Q: The target is the molecular chaperone Hsp90 from Massilimicrobiota, possibly a single domain of it: MNAKQLDEVVHKTQELIKTPTCCQELKEMAEKWLKSIGSENEALMTQQYMTELKEDIMPIDNLIAFASSKDGQIYFGESKAKEIVRHSQEIQAQGAQYCDCPACAIVEDILKTLEG

The starting binder is this nanobody: EVQLVESGGGVVQPGRSLRLSCAASGFTLSDGNMHWVRQAPGKGLEWIGNINTRGTTYYNPSLKSLVTISRDDSTNTLYLQMNSLRAEDTAIYYCARSKGSKSFGGPPIGPFDSWGKGTLVTVSS

Predicted complex (target, then binder):
Amino acid sequence: MNAKQLDEVVHKTQELIKTPTCCQELKEMAEKWLKSIGSENEALMTQQYMTELKEDIMPIDNLIAFASSKDGQIYFGESKAKEIVRHSQEIQAQGAQYCDCPACAIVEDILKTLEG
Amino acid sequence: EVQLVESGGGVVQPGRSLRLSCAASGFTLSDGNMHWVRQAPGKGLEWIGNINTRGTTYYNPSLKSLVTISRDDSTNTLYLQMNSLRAEDTAIYYCARSKGSKSFGGPPIGPFDSWGKGTLVTVSS
Repeated sequence: MNAKQLDEVVHKTQELIKTPTCCQELKEMAEKWLKSIGSENEALMTQQYMTELKEDIMPIDNLIAFASSKDGQIYFGESKAKEIVRHSQEIQAQGAQYCDCPACAIVEDILKTLEG
Repeated sequence: EVQLVESGGGVVQPGRSLRLSCAASGFTLSDGNMHWVRQAPGKGLEWIGNINTRGTTYYNPSLKSLVTISRDDSTNTLYLQMNSLRAEDTAIYYCARSKGSKSFGGPPIGPFDSWGKGTLVTVSS
């Protein structure tokens, strides 16, 4: 990862930490990664950060499947689950690969930069 | 064998508080993503909230000010504290475990793989 890519990921990571839809586990990993930059642990922490990012981003197909399931209806409520499915199918038709919540949008950008 | 057993239900007057317990056996409670879910008479299941393996809690926004979820690792017991109870809080209350994904910036979500039998709370004037 070159210096320009690193700078971009640092700024996006700082934005991610402030995002209300970012889960606590991802915030903690992101903070640890930021502290590792410039240290001998940077490469290891970058791999751990990428793993966490991939575990946390929601593919649009998975969101539709979960929101359509009984467990998704319990979690979101029946009315909201139907809205999520409708919205997700709409953005999928427009080319979205992931949930479009603010946290997922930032995570997608970070992963694209880290993976080239 | 994984078992979840709720207790502490009963008849309570509106405005009062009640604490429910969920005793877990067959697994260490802090290794699971633990949830409270309720079902009012004639209604569907309603998610109340979650405590994850790190001890972070998430709540249904409509209930956030009324409930507190906690656990006691020494007794392997999950708790639901409910305050200012109303008639609409009458329901069967279940504890449940999930091993779902931790995405969405909220609690880990996914299939509930274990459920308790439930405990009835009746809020009656």

How does it sit?

A: Structures and outcomes here are all computed, so treat them as plausible estimates rather than measurements. Numbering runs sequentially along each chain, with no antibody scheme.

In the binder's CDR3, Phe104 rests against target Met58, Leu63 and Cys99, Ile109 meets Phe66 and Tyr75, and Lys102 forms salt bridges with Glu52 and Glu55. Binder Phe112 and framework residues Val37, Leu45, Trp47 and Trp115 surround target Ile74. Arg54 in CDR2 pairs with target Glu28.

Q: What comes of the first round, T56S, S103M, F104Y and G105E?

A: Predicted affinity rises sharply, and this becomes the template, the design that further edits build on. In CDR3, Ser103 only grazes the target, whereas Met103 packs against Cys22, Cys23, Leu26, Asp56, Ala103 and Cys104 and makes a backbone hydrogen bond with Asp56. Tyr104 trades target Met58 for Phe76 and Ile84. Glu105 replaces a backbone bond to target Thr21 with a salt bridge to Lys80, and Ser56 in CDR2 brushes target Gln24. Fuller packing probably helps, but the pose shifts too, and no single edit can take the credit.

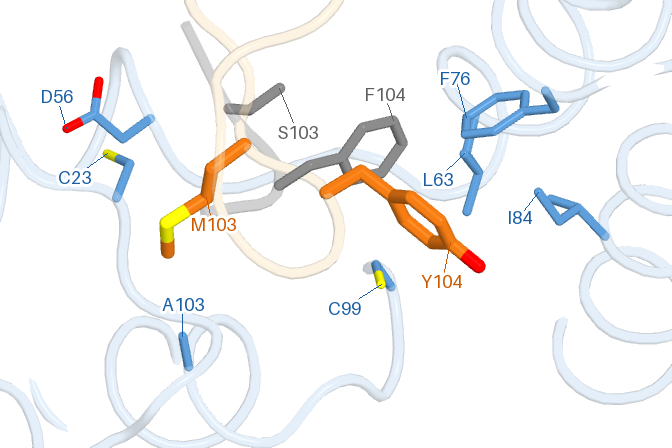
F104Y and S103M, with old side chains gray, new ones orange, and target residues including Cys23, Asp56 and Phe76 blue. Each close-up shows one of several predicted models, with close polar atoms joined by dashes; the text follows the consensus of the predictions, so the two can differ.

Q: What about N52H, S101Y, G110M and P111R?

A: That is a far poorer predicted binder, with no reliable pose. In the template, binder Asn52 and Ser101 hydrogen-bond to target Glu25 and the Glu55 backbone respectively, while Gly110 and Pro111 lie by target Phe66. Larger side chains may crowd these sites.

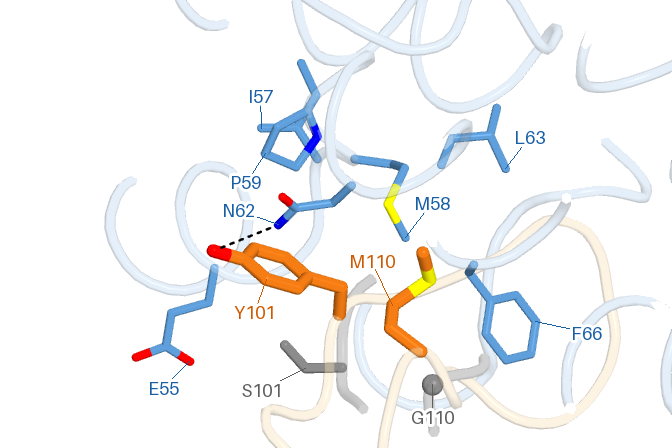
S101Y and G110M with target Glu55, Met58 and Phe66.

Q: And T53N, K102Y, P111V and F112Y?

A: Predicted affinity falls steeply, and the binder's placement becomes uncertain. Three edits alter established CDR3 contacts: Lys102 with the target's Lys54 and Glu55 backbone, Pro111 with Phe66, and Phe112 with Asp71 and Ile74. Their effects cannot be separated.

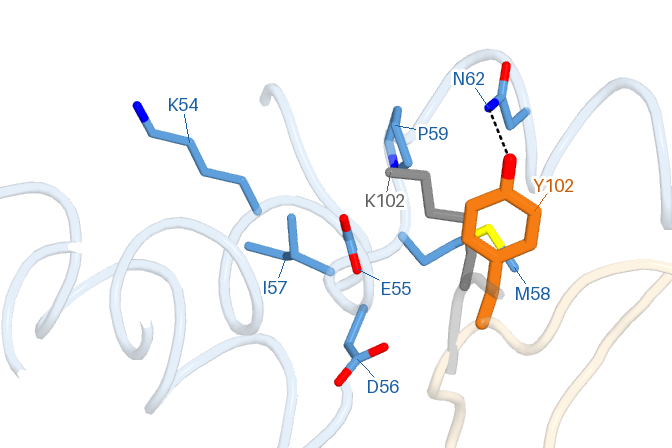
K102Y beside target Lys54, Glu55 and Pro59.

Q: How does I109T fare alone?

A: It makes a much poorer predicted binder, lacking a dependable pose. Ile109 in CDR3 sits among target Met58, Phe66, Tyr75 and Phe76, a hydrophobic patch that probably suits threonine's hydroxyl badly.

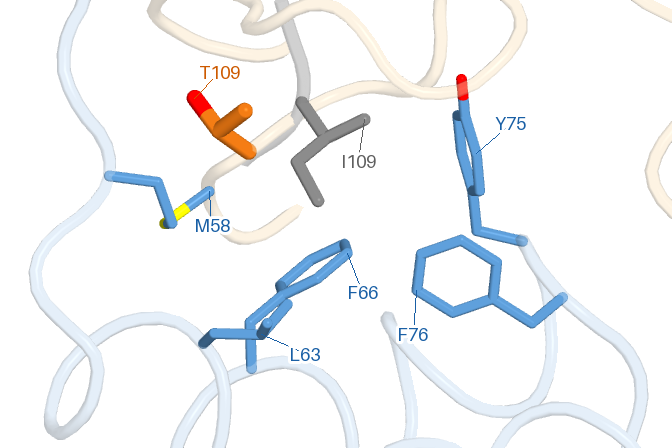
I109T laid onto the template's pose, among target Met58, Phe66, Tyr75 and Phe76.

Q: And I109V?

A: Predicted affinity is about unchanged, so the template keeps isoleucine. Valine loses target Met58 and Phe76 but holds Phe66 and Tyr75. Since valine and threonine are similar in shape, nonpolar character seems to matter more than the extra carbon.

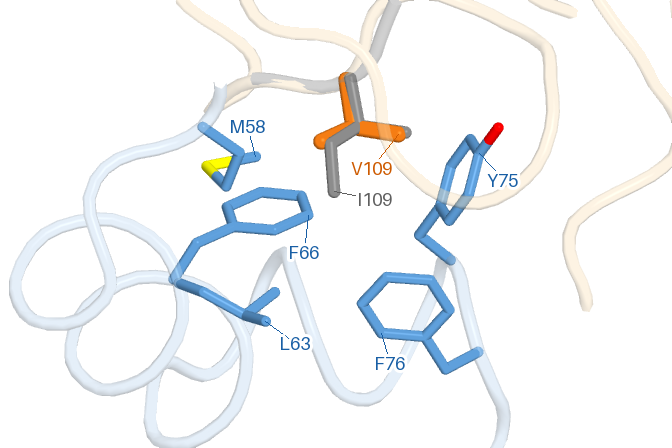
I109V with target Met58, Phe66, Tyr75 and Phe76.

Q: What does Y104Q do?

A: Predicted affinity falls a long way, and no clear pose emerges. The binder's Tyr104 lies against target Leu63, Phe76, Ile84 and Cys99. Flexible, polar glutamine presumably cannot replace that broad aromatic face.

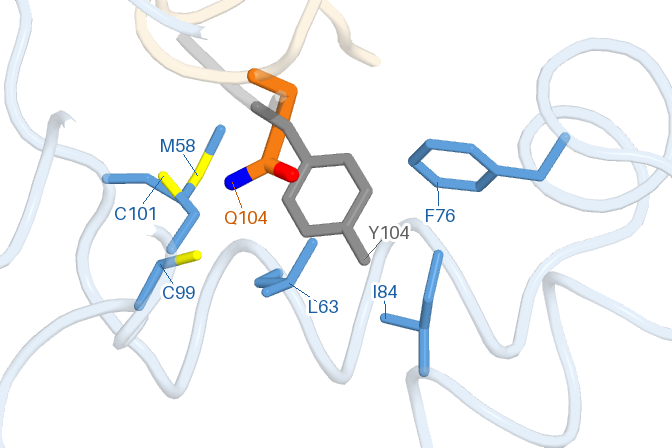
Y104Q among target Leu63, Phe76, Ile84 and Cys99.

Q: What about P108K?

A: This is a better predicted binder and becomes the template. Lys108 in CDR3 keeps proline's packing against target Cys23 and Glu25 and adds salt bridges to Glu52 and Asp56. A positive charge in this acidic patch apparently outweighs the loss of hydrogen bonds from binder Ser101 and Lys102 to the target backbone at Glu55 and Lys54.

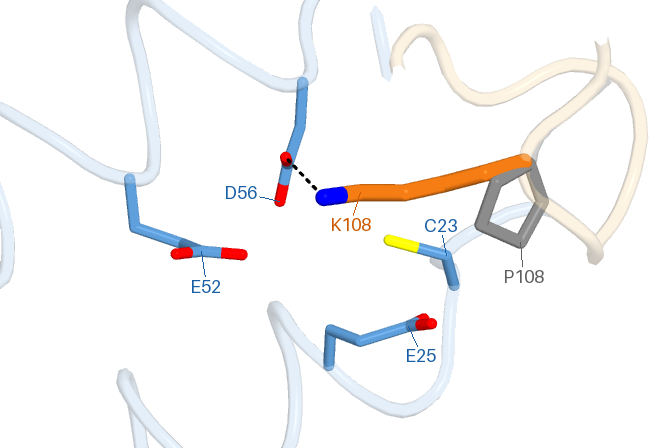
P108K with target Cys23, Glu25, Glu52 and Asp56.

Q: And S101G?

A: Predicted affinity falls heavily, leaving no trustworthy pose. Binder Ser101 only skims target Glu55 and Asp56, so contacts do not explain it. Glycine might loosen CDR3 in this particular template.

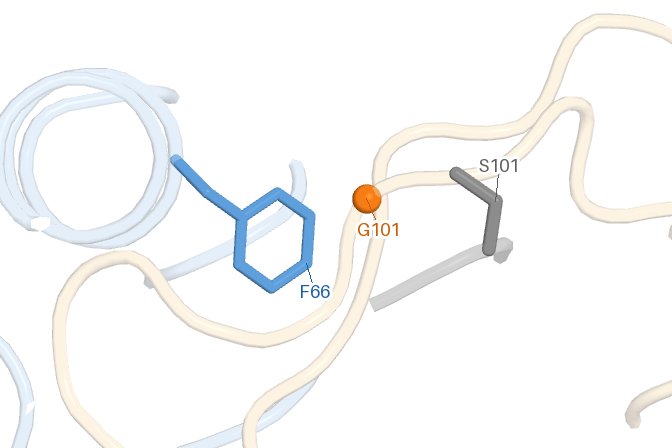
S101G laid onto the template's pose, with target Phe66.

Q: What happens with N33Y and K102H?

A: Predicted affinity rises, and both edits enter the template. Asn33 in CDR1 has no steady contact, but Tyr33 hydrogen-bonds to target Glu25, while binder Asn52 loses its bond there. His102 retains lysine's contacts with target Glu55, Met58 and Pro59, and adds packing and hydrogen bonds at Asn62 and the Ile57 backbone. Its compact polar ring may fit this stretch well, though either edit could supply the gain.

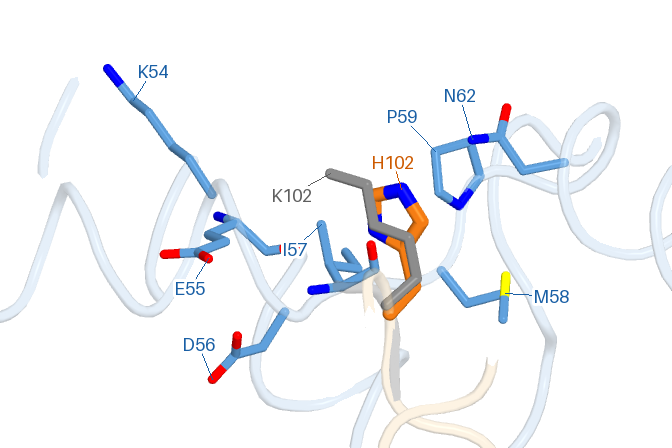
K102H beside target Glu55, Ile57, Pro59 and Asn62.

Q: How about E105D?

A: Predicted affinity holds about level, and the template stays. The shorter aspartate loses the salt bridge to target Lys80 and merely brushes Thr21, suggesting that the bridge contributes little.

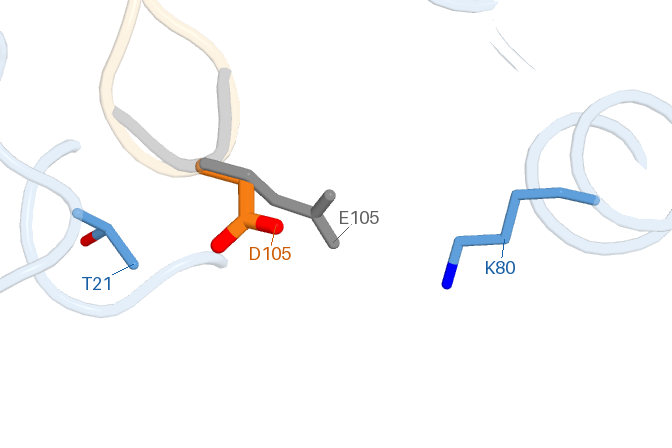
E105D with target Thr21 and Lys80.

Q: And a round of L29I, G32Y, S101G and P107S?

A: It is about as good a predicted binder, and is not carried forward. Neither CDR1 position, 29 or 32, steadily contacts the target before or after, and binder positions 101 and 107 touch it only lightly. S101G is tolerated here, so its effect seems to depend on the surrounding sequence.

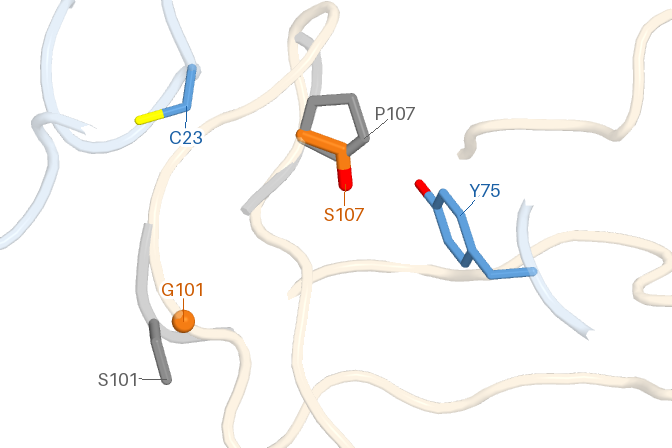
S101G and P107S with target Cys23 and Tyr75.

Q: What of H35L, T53V, G106S and K108Y?

A: Predicted affinity falls sharply, with the pose unresolved. In the template, Gly106 bonds backbone to backbone with target Thr21 and Cys23, and Lys108 pairs with Asp56. Serine may strain the loop and tyrosine removes the charge, though the other edits could contribute.

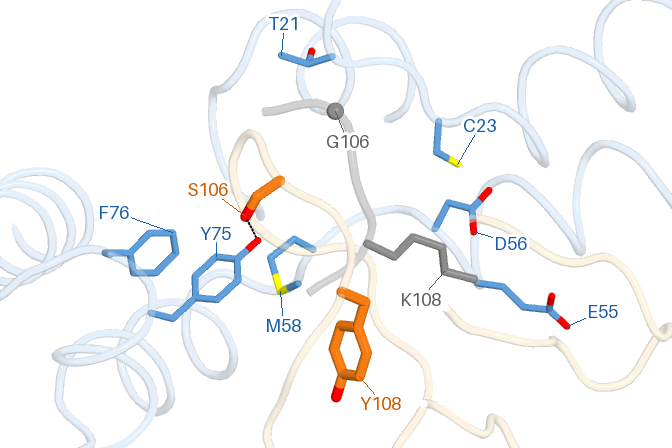
K108Y and G106S near target Thr21, Cys23 and Asp56.

Q: And P107G?

A: The result is a poorer predicted binder. Pro107 just grazes target Tyr75, and glycine just grazes Cys23. Elsewhere, binder Gly106 loses its bond to target Cys23, His102 its packing on Ile57, and Pro111 its packing on Phe66. Extra flexibility may be responsible, though the round containing P107S tolerates some of the same losses.

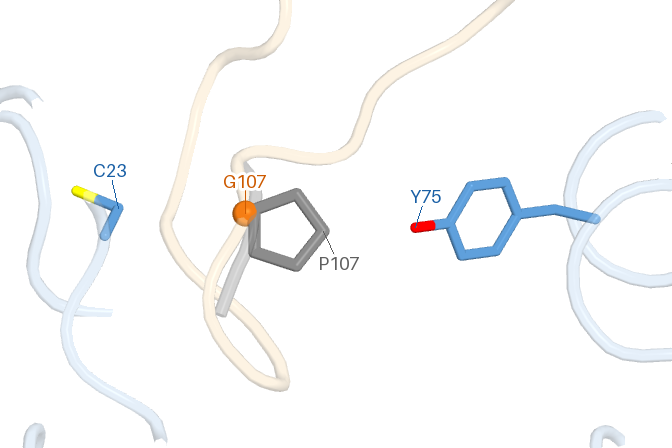
P107G with target Cys23 and Tyr75.

Q: What do H102K, G106Y, K108I and P111W give?

A: A far poorer predicted binder that cannot be placed reliably. The edits remove the His102 ring beside target Asn62 and the Lys108 charge beside Asp56, while adding bulk where the loop meets Cys23 and Phe66. Any of these could hurt.

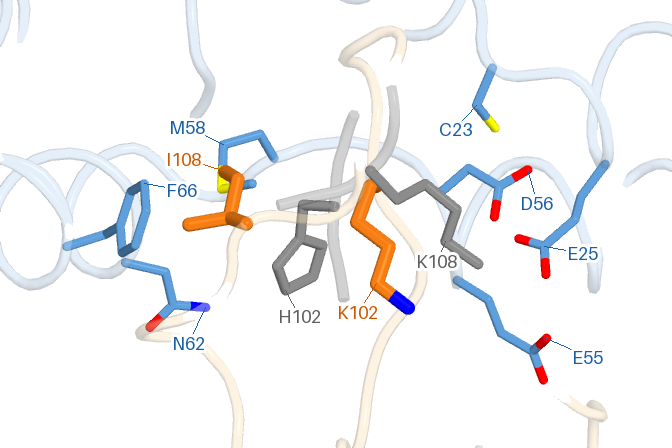
H102K and K108I with target Glu25, Asp56 and Asn62.

Q: How about I109A with F112H?

A: Predicted affinity falls greatly, and no pose is convincing. Alanine is probably too small for the patch around target Phe66 and Tyr75, and histidine is more polar than the phenylalanine against target Ile74. Neither edit is isolated here.

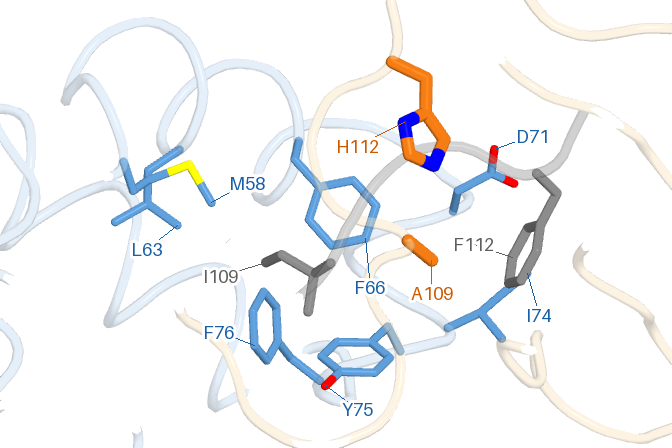
I109A and F112H with target Phe66, Asp71, Ile74 and Tyr75.

Q: And S56H with K108Y?

A: This is a much poorer predicted binder. Tyr108 still packs against target Cys23 and Glu25, but offers hydrogen bonds to Glu52 and Asp56 in place of the Asp56 salt bridge. His56 leans on target Gln24 instead of hydrogen-bonding to it. New hydrogen bonds elsewhere do not compensate. The lost charge is a likely cause, though histidine may share the blame.

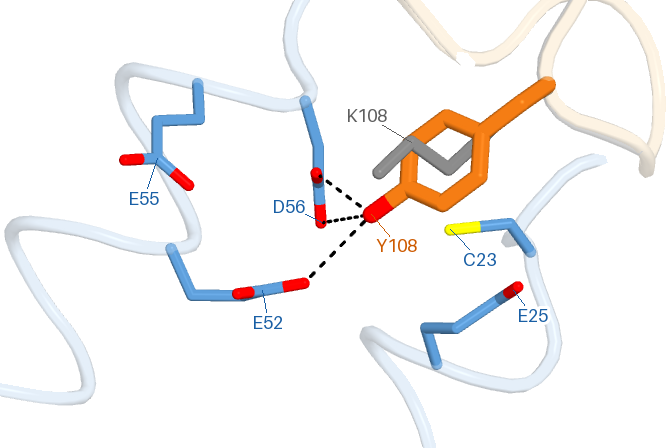
K108Y among target Cys23, Glu25, Glu52 and Asp56.

Q: What does S56A do?

A: Predicted affinity barely moves, and the template keeps serine. Alanine gives up the CDR2 hydrogen bond from position 56 to target Gln24, so that bond appears dispensable.

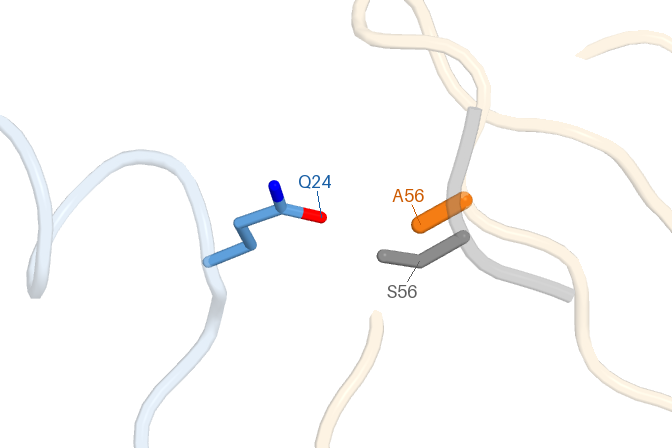
S56A beside target Gln24.

Q: Which design is best overall?

A: The template carrying N33Y, T56S, K102H, S103M, F104Y, G105E and P108K, a far better predicted binder than the start, with a confidently modelled interface: EVQLVESGGGVVQPGRSLRLSCAASGFTLSDGYMHWVRQAPGKGLEWIGNINTRGSTYYNPSLKSLVTISRDDSTNTLYLQMNSLRAEDTAIYYCARSKGSHMYEGPKIGPFDSWGKGTLVTVSS

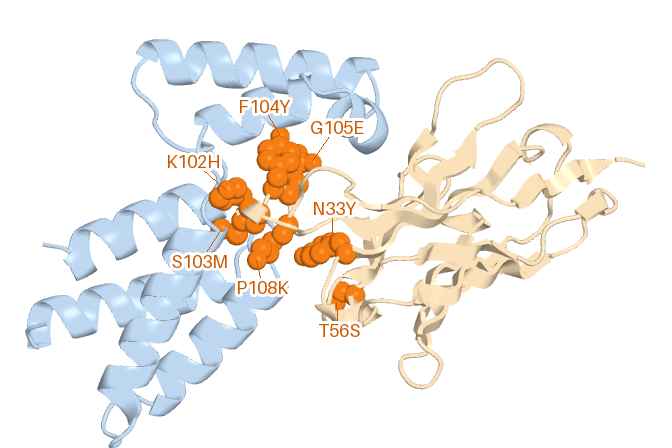
The whole final complex, with the target pale blue, the binder pale orange and side chains that differ from the start as orange spheres.

Q: So what does this target want from a binder?

A: The predictions favor a CDR3 that combines hydrophobic packing with a positive charge: methionine at 103 near target Leu26, an aromatic ring at 104 against Leu63 and Phe76, isoleucine or valine at 109 against Phe66 and Tyr75, and lysine at 108 facing Asp56. They also favor binder His102 and Tyr33 together as hydrogen-bonding residues, with Phe112 and the hydrophobic framework around target Ile74.

Binder positions 56 and 105 tolerate conservative edits. The predictions disfavor glutamine at 104, threonine at 109, glycine at 107 and, in some settings, at 101, and combinations that remove the charge at 108 or add bulk at 106, 110 and 111.